The target is a toxin of the RelE/ParE family, from a type II toxin-antitoxin system. The binding site spans a strand near its N-terminus and the helices that follow. The binder is an antibody Fv.

Target sequence: MEFYSVLLKPSVEKDFRGLPKAILSRVFSAIENLGEEPFPSKAAKLEGMDRTFRIRIGDYRIIYEVEKTKKVITILYVRHRREVYRRF

Starting design: VH: QVQLVQSGGGLVKPGGSLRLSCAASGFTFSDYAMSWIRQAPGKGLEWVSDINPSGSTTEYADFVKGRLTISRDNVKNSMYLHMNSLRVEDTAVYYCARNNGRLDVWGQGTLVTVSA VL: EIVMTQSPGTLSLSPGETATLSCRASQMVLKIMVAWYQQRRGQAPRLLIYGASRRATDTPDRFRGSGSGTDFILTISRLEPEDFAVYYCQYSRTTSLTFGQGTKLEIK

Computed backbone of the complex, before any changes:
């Protein structure tokens, strides 16, 4: 079975509270899919980062890491596109 | 085989103290978070506390109010629940469980009875 | 805080029938954090379903989980005598866990 465990950094639950409801629904759907499809076609690897990827949801970005050996995905943050790179 | 074996329950008066133990075998204990879950007689399951793999981060349900303390010893492959200032409403079966995002291995349960 | 509400409280059925157990979250939750547990009389709970729909090790395929958002369902086909037990849904947060109040599946 190639299922990945999906973990959230604690701060991500705070990020969820700041999202518009329609965006939150789409973010949840995208995160839920990552367990079965860790590299969806919509994901892009972040430049200069080894295991870090992004998914675009409207003006927002889901930033996550993939650890292939342990089959773990960690959601790092969900932020507006103009704030993404300031938090790394 | 993967197993959690519990000990340390019993009868205690209100205000008293107990230490519950949960011994792990059959897996690399230090790789896993652990949880305590309780169940009062005839009632449902209630989360008590979590501890991360290293033991550096702990979480507690609000009703604990500093009376219960979770700890682990990764050399002895054991987790503990230190219970102080016990109240009658703490009467329950206490379960330890292995936590990797879901509670996939459970101990057999330890009865704690708090009664005058 | 998120509350998980199960229905019905008690479900009376016969072996061979199909049980449908519901779990409703008070707000939208990630289905990857939803699990179902079985507890037989006098025993510890055991994990049945995780990620809302994935069967745990040794869970028979007659147990099927589904749902997303706020509504989650456990379906048990072709009930066996050992399936008459209490079932709990559970949601994991990063800093806490929440159980539903349970559904007792009893023999008619």
């Amino acid at each position: 079975m190639e299922f990945y465990s999906v973990l959230l950094k604690p701060s991500v639950e705070k990020d969820f509270r700041g999202l518009p409801k329609a965006i939150l629904s789409r973010v949840f759907s995208a995160i839920e899919n990552l367990g079965e499809e860790p590299f969806p076609s919509k994901a892009a690897k972040l430049e200069g980062m080894d295991r870090t990827f992004r998914i675009r949801i409207g003006d927002y970005r889901i930033i996550y890491e993939v650890e292939k050996t342990k089959k773990v995905i960690t959601i790092l943050y969900v932020r507006h596109r103009r704030e993404v790179y300031r938090r790394f | 085989q993967v197993q959690l074996v519990q000990s340390g329950g019993g009868l205690v008066k209100p205000g008293g103290s107990l230490r519950l133990s949960c011994a792990a075998s059959g897996f690399t204990f230090s790789d896993y978070a652990m949880s305590w879950i309780r169940q009062a007689p005839g009632k449902g399951l209630e989360w008590v506390s979590d501890i991360n793999p290293s033991g550096s981060t702990t979480e507690y349900a609000d009703f604990v109010k500093g009376r219960l303390t979770i700890s682990r010893d990764n050399v002895k492959n054991s987790m503990y629940l230190h219970m102080n200032s016990l109240r009658v409403e703490d009467t329950a079966v206490y379960y330890c469980a292995r936590n990797n995002g879901r509670l996939d291995v459970w101990g057999q349960g330890t009865l704690v009875t708090v009664s005058a | 805080e998120i509350v998980m509400t199960q229905s019905p409280g008690t479900l009376s059925l016969s072996p061979g029938e199909t049980a449908t157990l519901s779990c409703r979250a008070s707000q939208m939750v990630l289905k990857i954090m939803v699990a179902w547990y079985q507890q037989r009389r006098g025993q510890a709970p055991r994990l049945l379903i995780y990620g809302a729909s994935r069967r745990a090790t040794d869970t028979p395929d007659r147990f099927r989980g589904s749902g997303s958002g706020t509504d989650f369902i456990l379906t048990i086909s072709r009930l066996e005598p050992e399936d008459f037990a209490v079932y709990y849904c559970q949601y994991s947060r990063t800093t806490s866990l929440t159980f539903g109040q349970g559904t007792k599946l009893e023999i008619k």

Binder residues carry H: or L: for the heavy or light chain, numbered sequentially along each, and unprefixed residues belong to the target. Every structure and change in binding here comes from computation, not experiment. The reference is the best design so far, initially the starting one.

## Variant 1

We begin with L:L30F/L:Y50D/L:T94S. L:Leu30, in CDR-L1, nestles against Leu8, Phe16, Phe28, Ile31 and Glu32. Framework L:Tyr50 touches Phe3, while L:Thr94, in CDR-L3, contacts Leu8 and Pro10 and hydrogen-bonds to Glu13.

The mutant should bind far less avidly than the reference. No reliable bound structure emerges, and with three contacts altered together, no single change can be blamed.

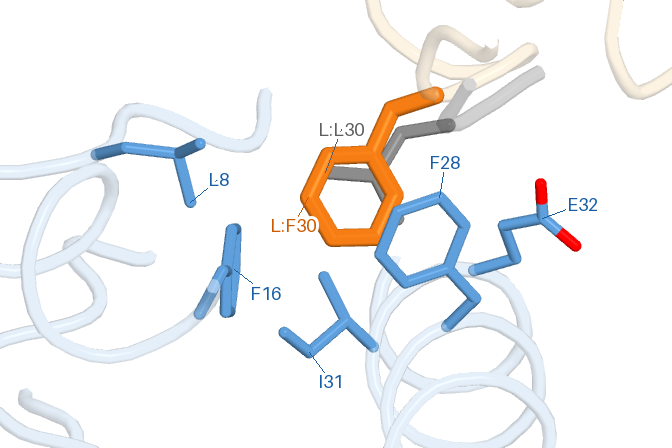
L:L30F beside Leu8, Phe16, Phe28, Ile31 and Glu32, with the old side chain gray, the new one orange and target residues blue. Throughout, dashed lines are the polar contacts of just the one model drawn; only those that persist from model to model count as bonds in the text.

## Variant 2

L:R93S replaces a CDR-L3 arginine that forms a salt bridge with Glu13 but lies near Arg17.

With this change, predicted binding stays about flat, and the reference stands. Serine only grazes Glu13, which gains a hydrogen bond from L:Tyr91. That bond and relief from repulsion by Arg17 may offset the lost bridge.

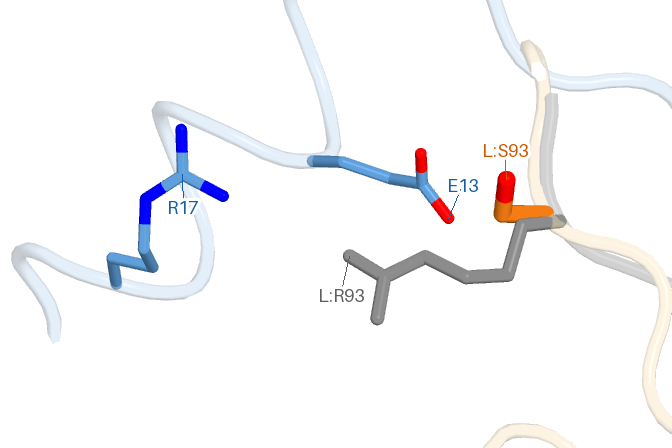
L:R93S near Glu13 and Arg17.

## Variant 3

L:I32L/L:S92R/L:R93S pairs that serine with two other changes. L:Ile32, in CDR-L1, rests on Val6 and Glu32, while L:Ser92 has no lasting target contact.

The combination strengthens the modelled association and becomes the reference. L:Leu32 additionally reaches Ile31, whereas L:Arg92 finds no steady partner. Since L:R93S alone is neutral, fuller hydrophobic packing by the leucine is a plausible cause, though it is not isolated.

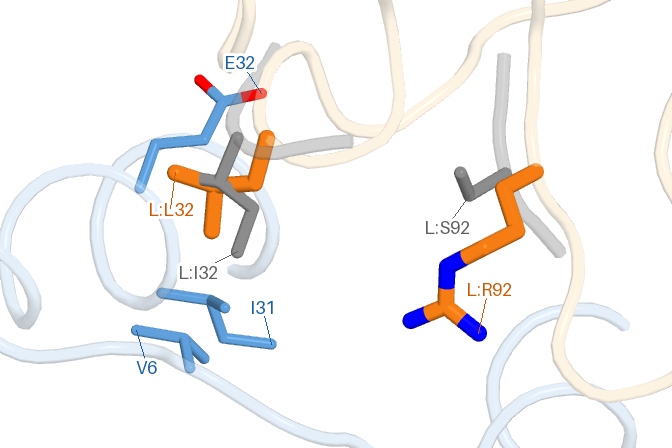
L:I32L and L:S92R with Val6, Ile31 and Glu32.

## Variant 4

In L:V29T/L:L32R/L:R54F, the outgoing L:Val29 brushes Phe28 and Glu32, L:Leu32 sits on Val6, Ile31 and Glu32, and L:Arg54, in CDR-L2, leans on Phe3.

These changes are predicted to reduce affinity sharply. L:Arg32 forms salt bridges with Glu2 and Glu32 but misses Ile31. L:Thr29 just skims Phe28, L:Phe54 trades Phe3 for a faint contact with Glu2, and L:Met28 loses Leu24. The new ion pairs apparently cannot repay the lost packing.

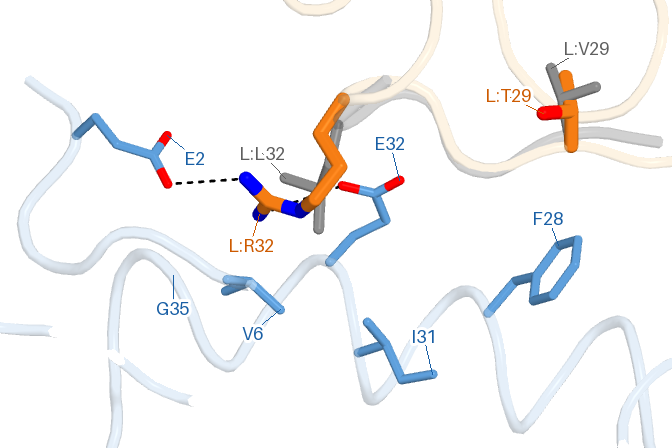
L:L32R and L:V29T with Glu2, Val6, Phe28, Ile31, Glu32 and Gly35.

## Variant 5

L:L30P alters only the leucine lodged among Leu8, Phe16, Phe28, Ile31 and Glu32.

This mutant should bind much less avidly than the reference. Proline retains only the two phenylalanines. Its short ring probably underfills this hydrophobic pocket and may also constrain the loop.

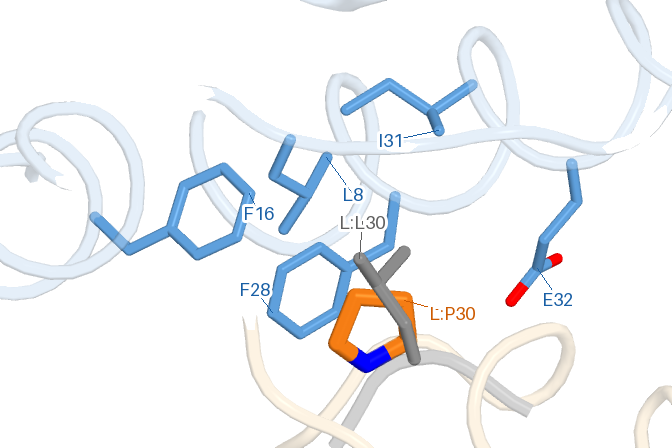
L:L30P among Leu8, Phe16, Phe28, Ile31 and Glu32.

## Variant 6

L:K31L changes a CDR-L1 lysine that lies against Glu32 and makes a backbone hydrogen bond with it.

Predicted binding goes down. Leucine keeps both interactions, so the contacts do not explain the loss. A positive charge may simply suit this acidic neighbor better.

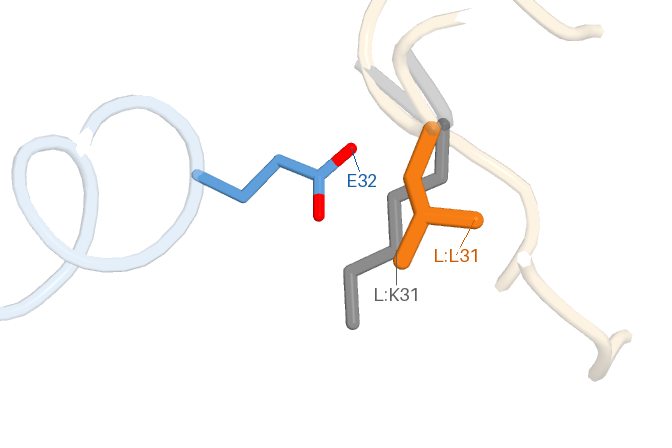
L:K31L beside Glu32.

## Variant 7

L:S93A removes the hydroxyl from a serine that scarcely meets Glu13.

The modelled association is essentially unaltered, and the serine stays. Alanine makes the same glancing contact, suggesting that the hydroxyl contributes little.

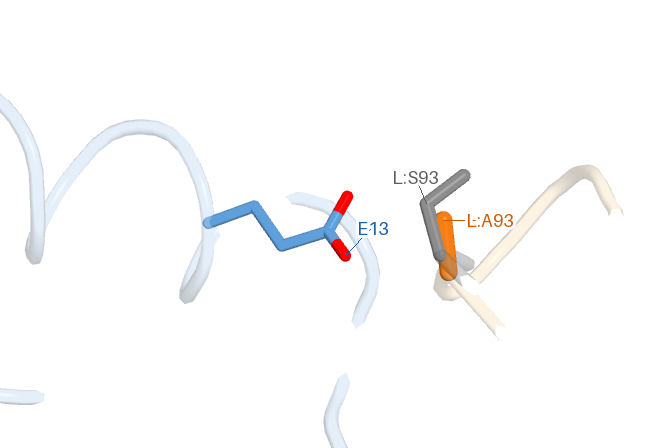
L:S93A beside Glu13.

## Variant 8

L:M28N replaces a CDR-L1 methionine that stretches across Leu24, Ser25 and Phe28 on one helix.

The change is predicted to reduce affinity. Asparagine keeps only Phe28, and is probably too short and polar to cover this largely nonpolar surface.

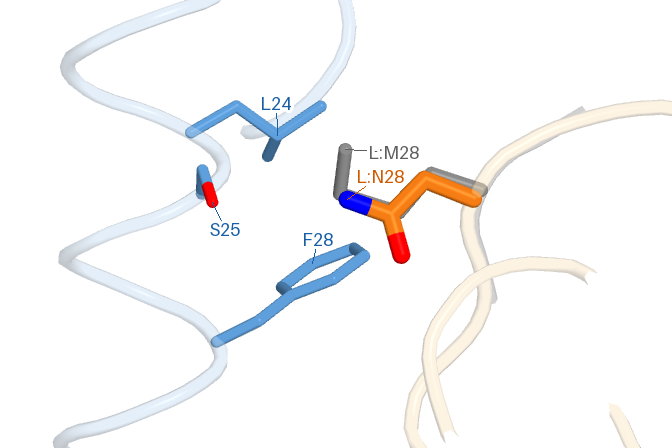
L:M28N against Leu24, Ser25 and Phe28.

## Variant 9

L:L32V shortens the side chain touching Val6, Ile31 and Glu32.

The mutant should bind less avidly than the reference. Valine loses Ile31, and a new hydrogen bond from L:Arg92 to the Val6 backbone does not compensate. This supports the inference that leucine's reach matters.

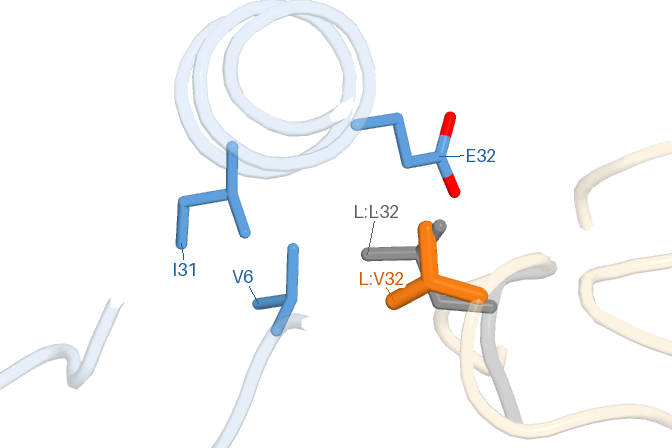
L:L32V with Val6, Ile31 and Glu32.

## Variant 10

L:L30Y/L:R54E/L:S93G replaces the leucine in the hydrophobic pocket, the arginine on Phe3 and the serine near Glu13.

Predicted binding drops steeply, and the complex cannot be modelled with confidence. Tyrosine may be too bulky for the pocket, as phenylalanine may be in variant 1, but neither is tested alone.

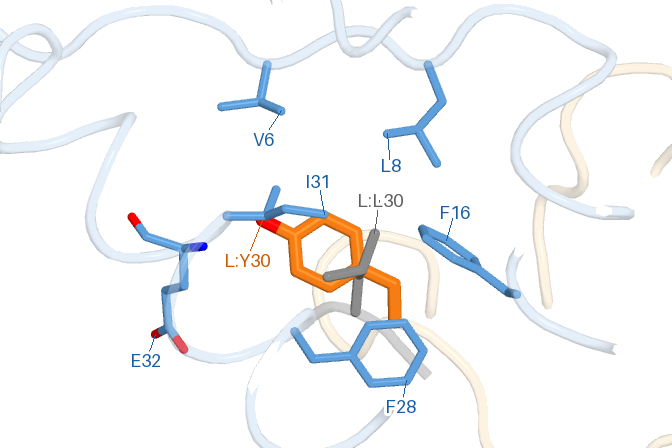
L:L30Y with Val6, Leu8, Phe16, Phe28, Ile31 and Glu32.

## Variant 11

L:R54P alters only the arginine resting on Phe3.

The modelled association is about the same, so the reference is kept. Proline makes no persistent target contact, which suggests that touching Phe3 from here is dispensable.

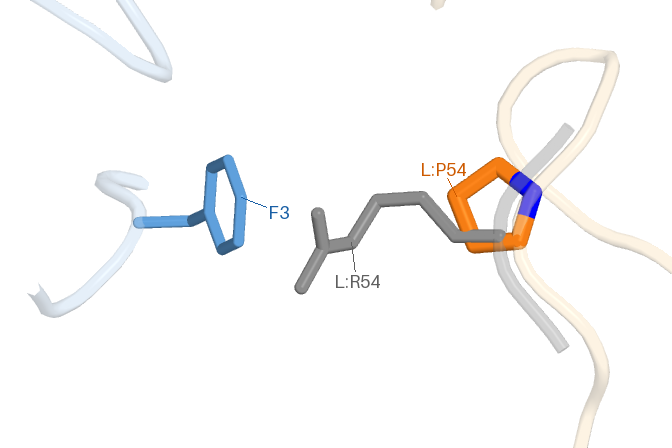
L:R54P near Phe3.

## Variant 12

L:L30N/L:R54V puts an amide in place of the pocket leucine and valine in place of the arginine on Phe3.

The pair is predicted to reduce affinity severely, and yields no trustworthy binding arrangement. Since L:Arg54 can give way to proline, the likelier cause is asparagine, whose polar group is costly to bury among hydrocarbons.

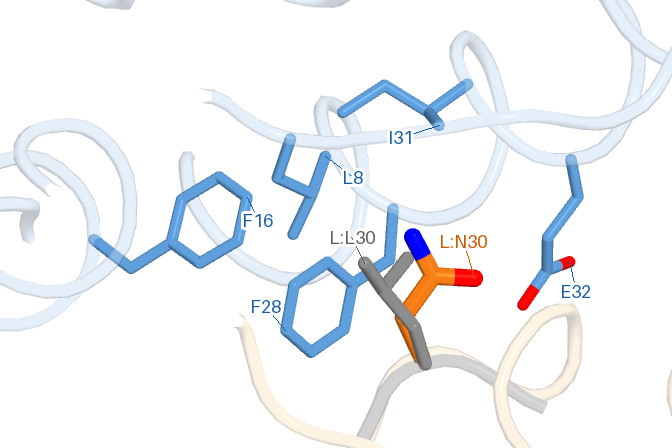
L:L30N among Leu8, Phe16, Phe28, Ile31 and Glu32.

## Variant 13

H:G101Q adds a side chain in CDR-H3, where glycine has no regular contact with the target.

The mutant should bind more avidly, and it becomes the reference. Glutamine lies against Leu7, probably helping by extending the interface along the target's strand.

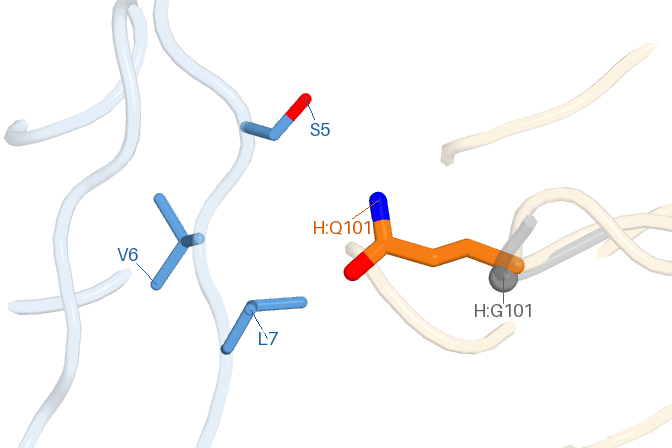
H:G101Q beside Ser5, Val6 and Leu7.

## Variant 14

L:L30G strips away the side chain held by Leu8, Phe16, Phe28, Ile31 and Glu32.

Predicted binding falls a long way. Glycine merely brushes Phe28 and Glu32, and L:Thr94 loses a hydrogen bond to Glu13. Emptying the pocket seems to loosen CDR-L3's hold as well.

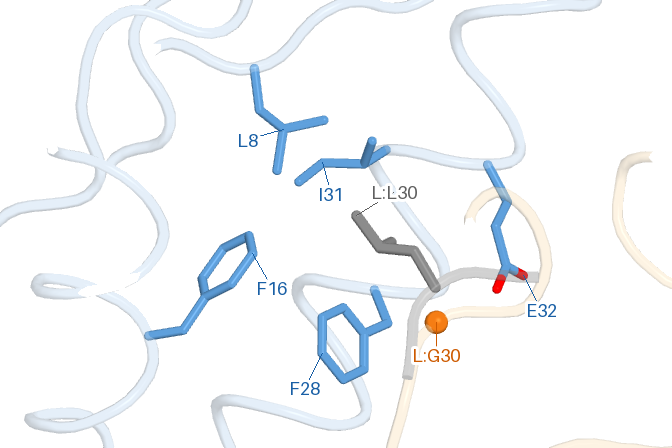
L:L30G among Leu8, Phe16, Phe28, Ile31 and Glu32.

## Variant 15

L:M33F/L:L97I changes a CDR-L1 methionine touching Leu8 and a CDR-L3 leucine without steady target contact.

The pair strengthens the modelled association and is carried forward as the reference. L:Phe33 also meets Leu8, and L:Ile97 stays out of the interface. The unchanged partners leave the gain unexplained, though a rigid ring may fit Leu8 more snugly, or isoleucine may help shape its loop.

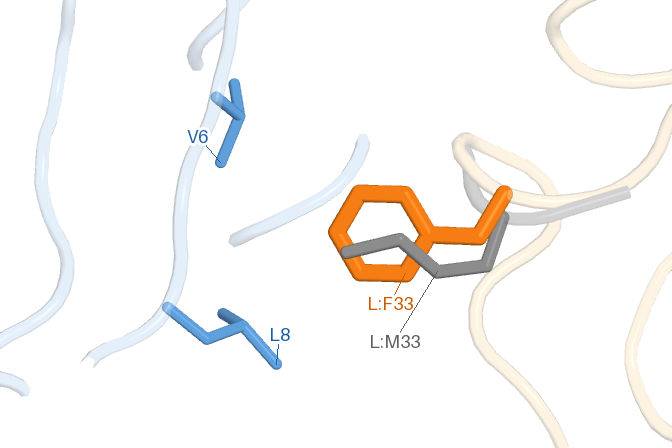
L:M33F beside Val6 and Leu8.

## Variant 16

In L:R54M/L:R92Y/L:S93F, the outgoing L:Arg54 contacts Phe3, while L:Arg92 and L:Ser93 lightly touch Val6 and Glu13, respectively.

These changes are predicted to reduce affinity greatly. L:Met54 and L:Tyr92 find no stable partners. L:Phe93 presses on Leu8, Glu13 and Phe16, but L:Thr94 loses its packing and backbone hydrogen bond with Glu13. The ring may displace a neighbor worth more than its own new contacts.

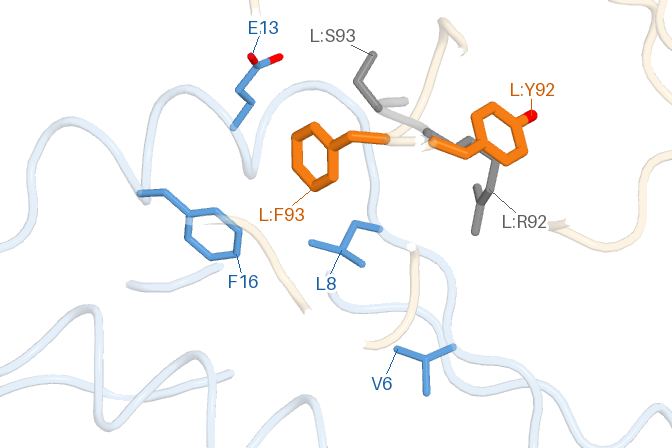
L:S93F and L:R92Y with Val6, Leu8, Glu13 and Phe16.

## Variant 17

L:L32I/L:F33M/L:S93R restores three starting residues, replacing the leucine on Val6, Ile31 and Glu32, the phenylalanine on Leu8 and the serine near Glu13.

The mutant should bind less avidly than the reference. L:Ile32 misses Ile31, L:Met33 still touches Leu8, and L:Arg93 approaches Arg17 without regaining its salt bridge. Poorer packing and charge repulsion may both contribute.

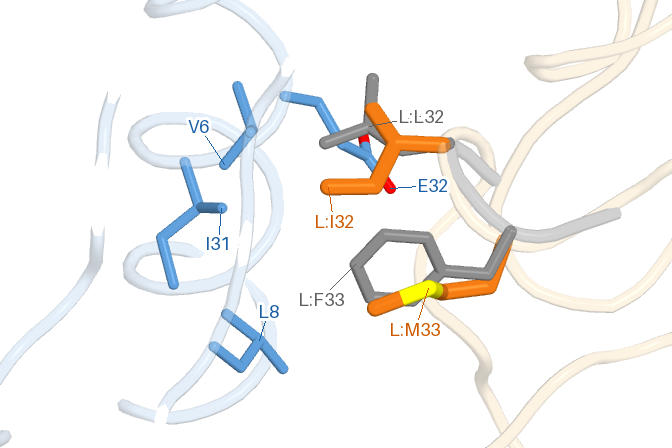
L:L32I and L:F33M with Val6, Leu8, Ile31 and Glu32.

## The resulting design

The best design overall is variant 15, carrying H:G101Q and L:I32L/L:M33F/L:S92R/L:R93S/L:L97I. It is predicted to bind far better than the start, through a confidently modelled interface in which H:Gln101 also hydrogen-bonds to Ser5.

Final sequence: VH: QVQLVQSGGGLVKPGGSLRLSCAASGFTFSDYAMSWIRQAPGKGLEWVSDINPSGSTTEYADFVKGRLTISRDNVKNSMYLHMNSLRVEDTAVYYCARNNQRLDVWGQGTLVTVSA VL: EIVMTQSPGTLSLSPGETATLSCRASQMVLKLFVAWYQQRRGQAPRLLIYGASRRATDTPDRFRGSGSGTDFILTISRLEPEDFAVYYCQYRSTTSITFGQGTKLEIK

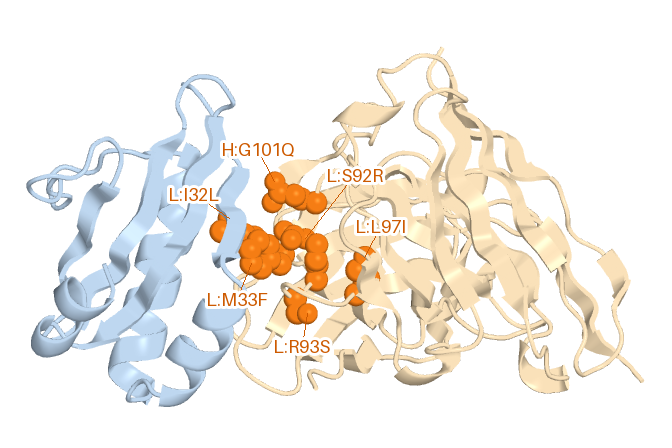
The final complex, with the target pale blue, the binder pale orange and side chains that differ from the start as orange spheres.

## What the target wants

The predictions favor hydrophobic packing by CDR-L1, centered on L:Leu30 in the pocket of Leu8, Phe16, Phe28 and Ile31. Every variant replacing this leucine fares far worse, although only proline and glycine are tested alone. Around it, they favor a long nonpolar side chain at L:28, lysine at L:31, a leucine reaching Ile31 at L:32, and phenylalanine at L:33, tested together with L:Ile97.

Beyond that loop, they favor glutamine at H:101 against Leu7, and an undisturbed L:Thr94 bonded to Glu13. Serine or alanine suffices at L:93, and L:54 appears tolerant. The changes to avoid are those that shorten the hydrophobic contacts, trade them for salt bridges, or crowd L:Thr94 with bulky neighbors.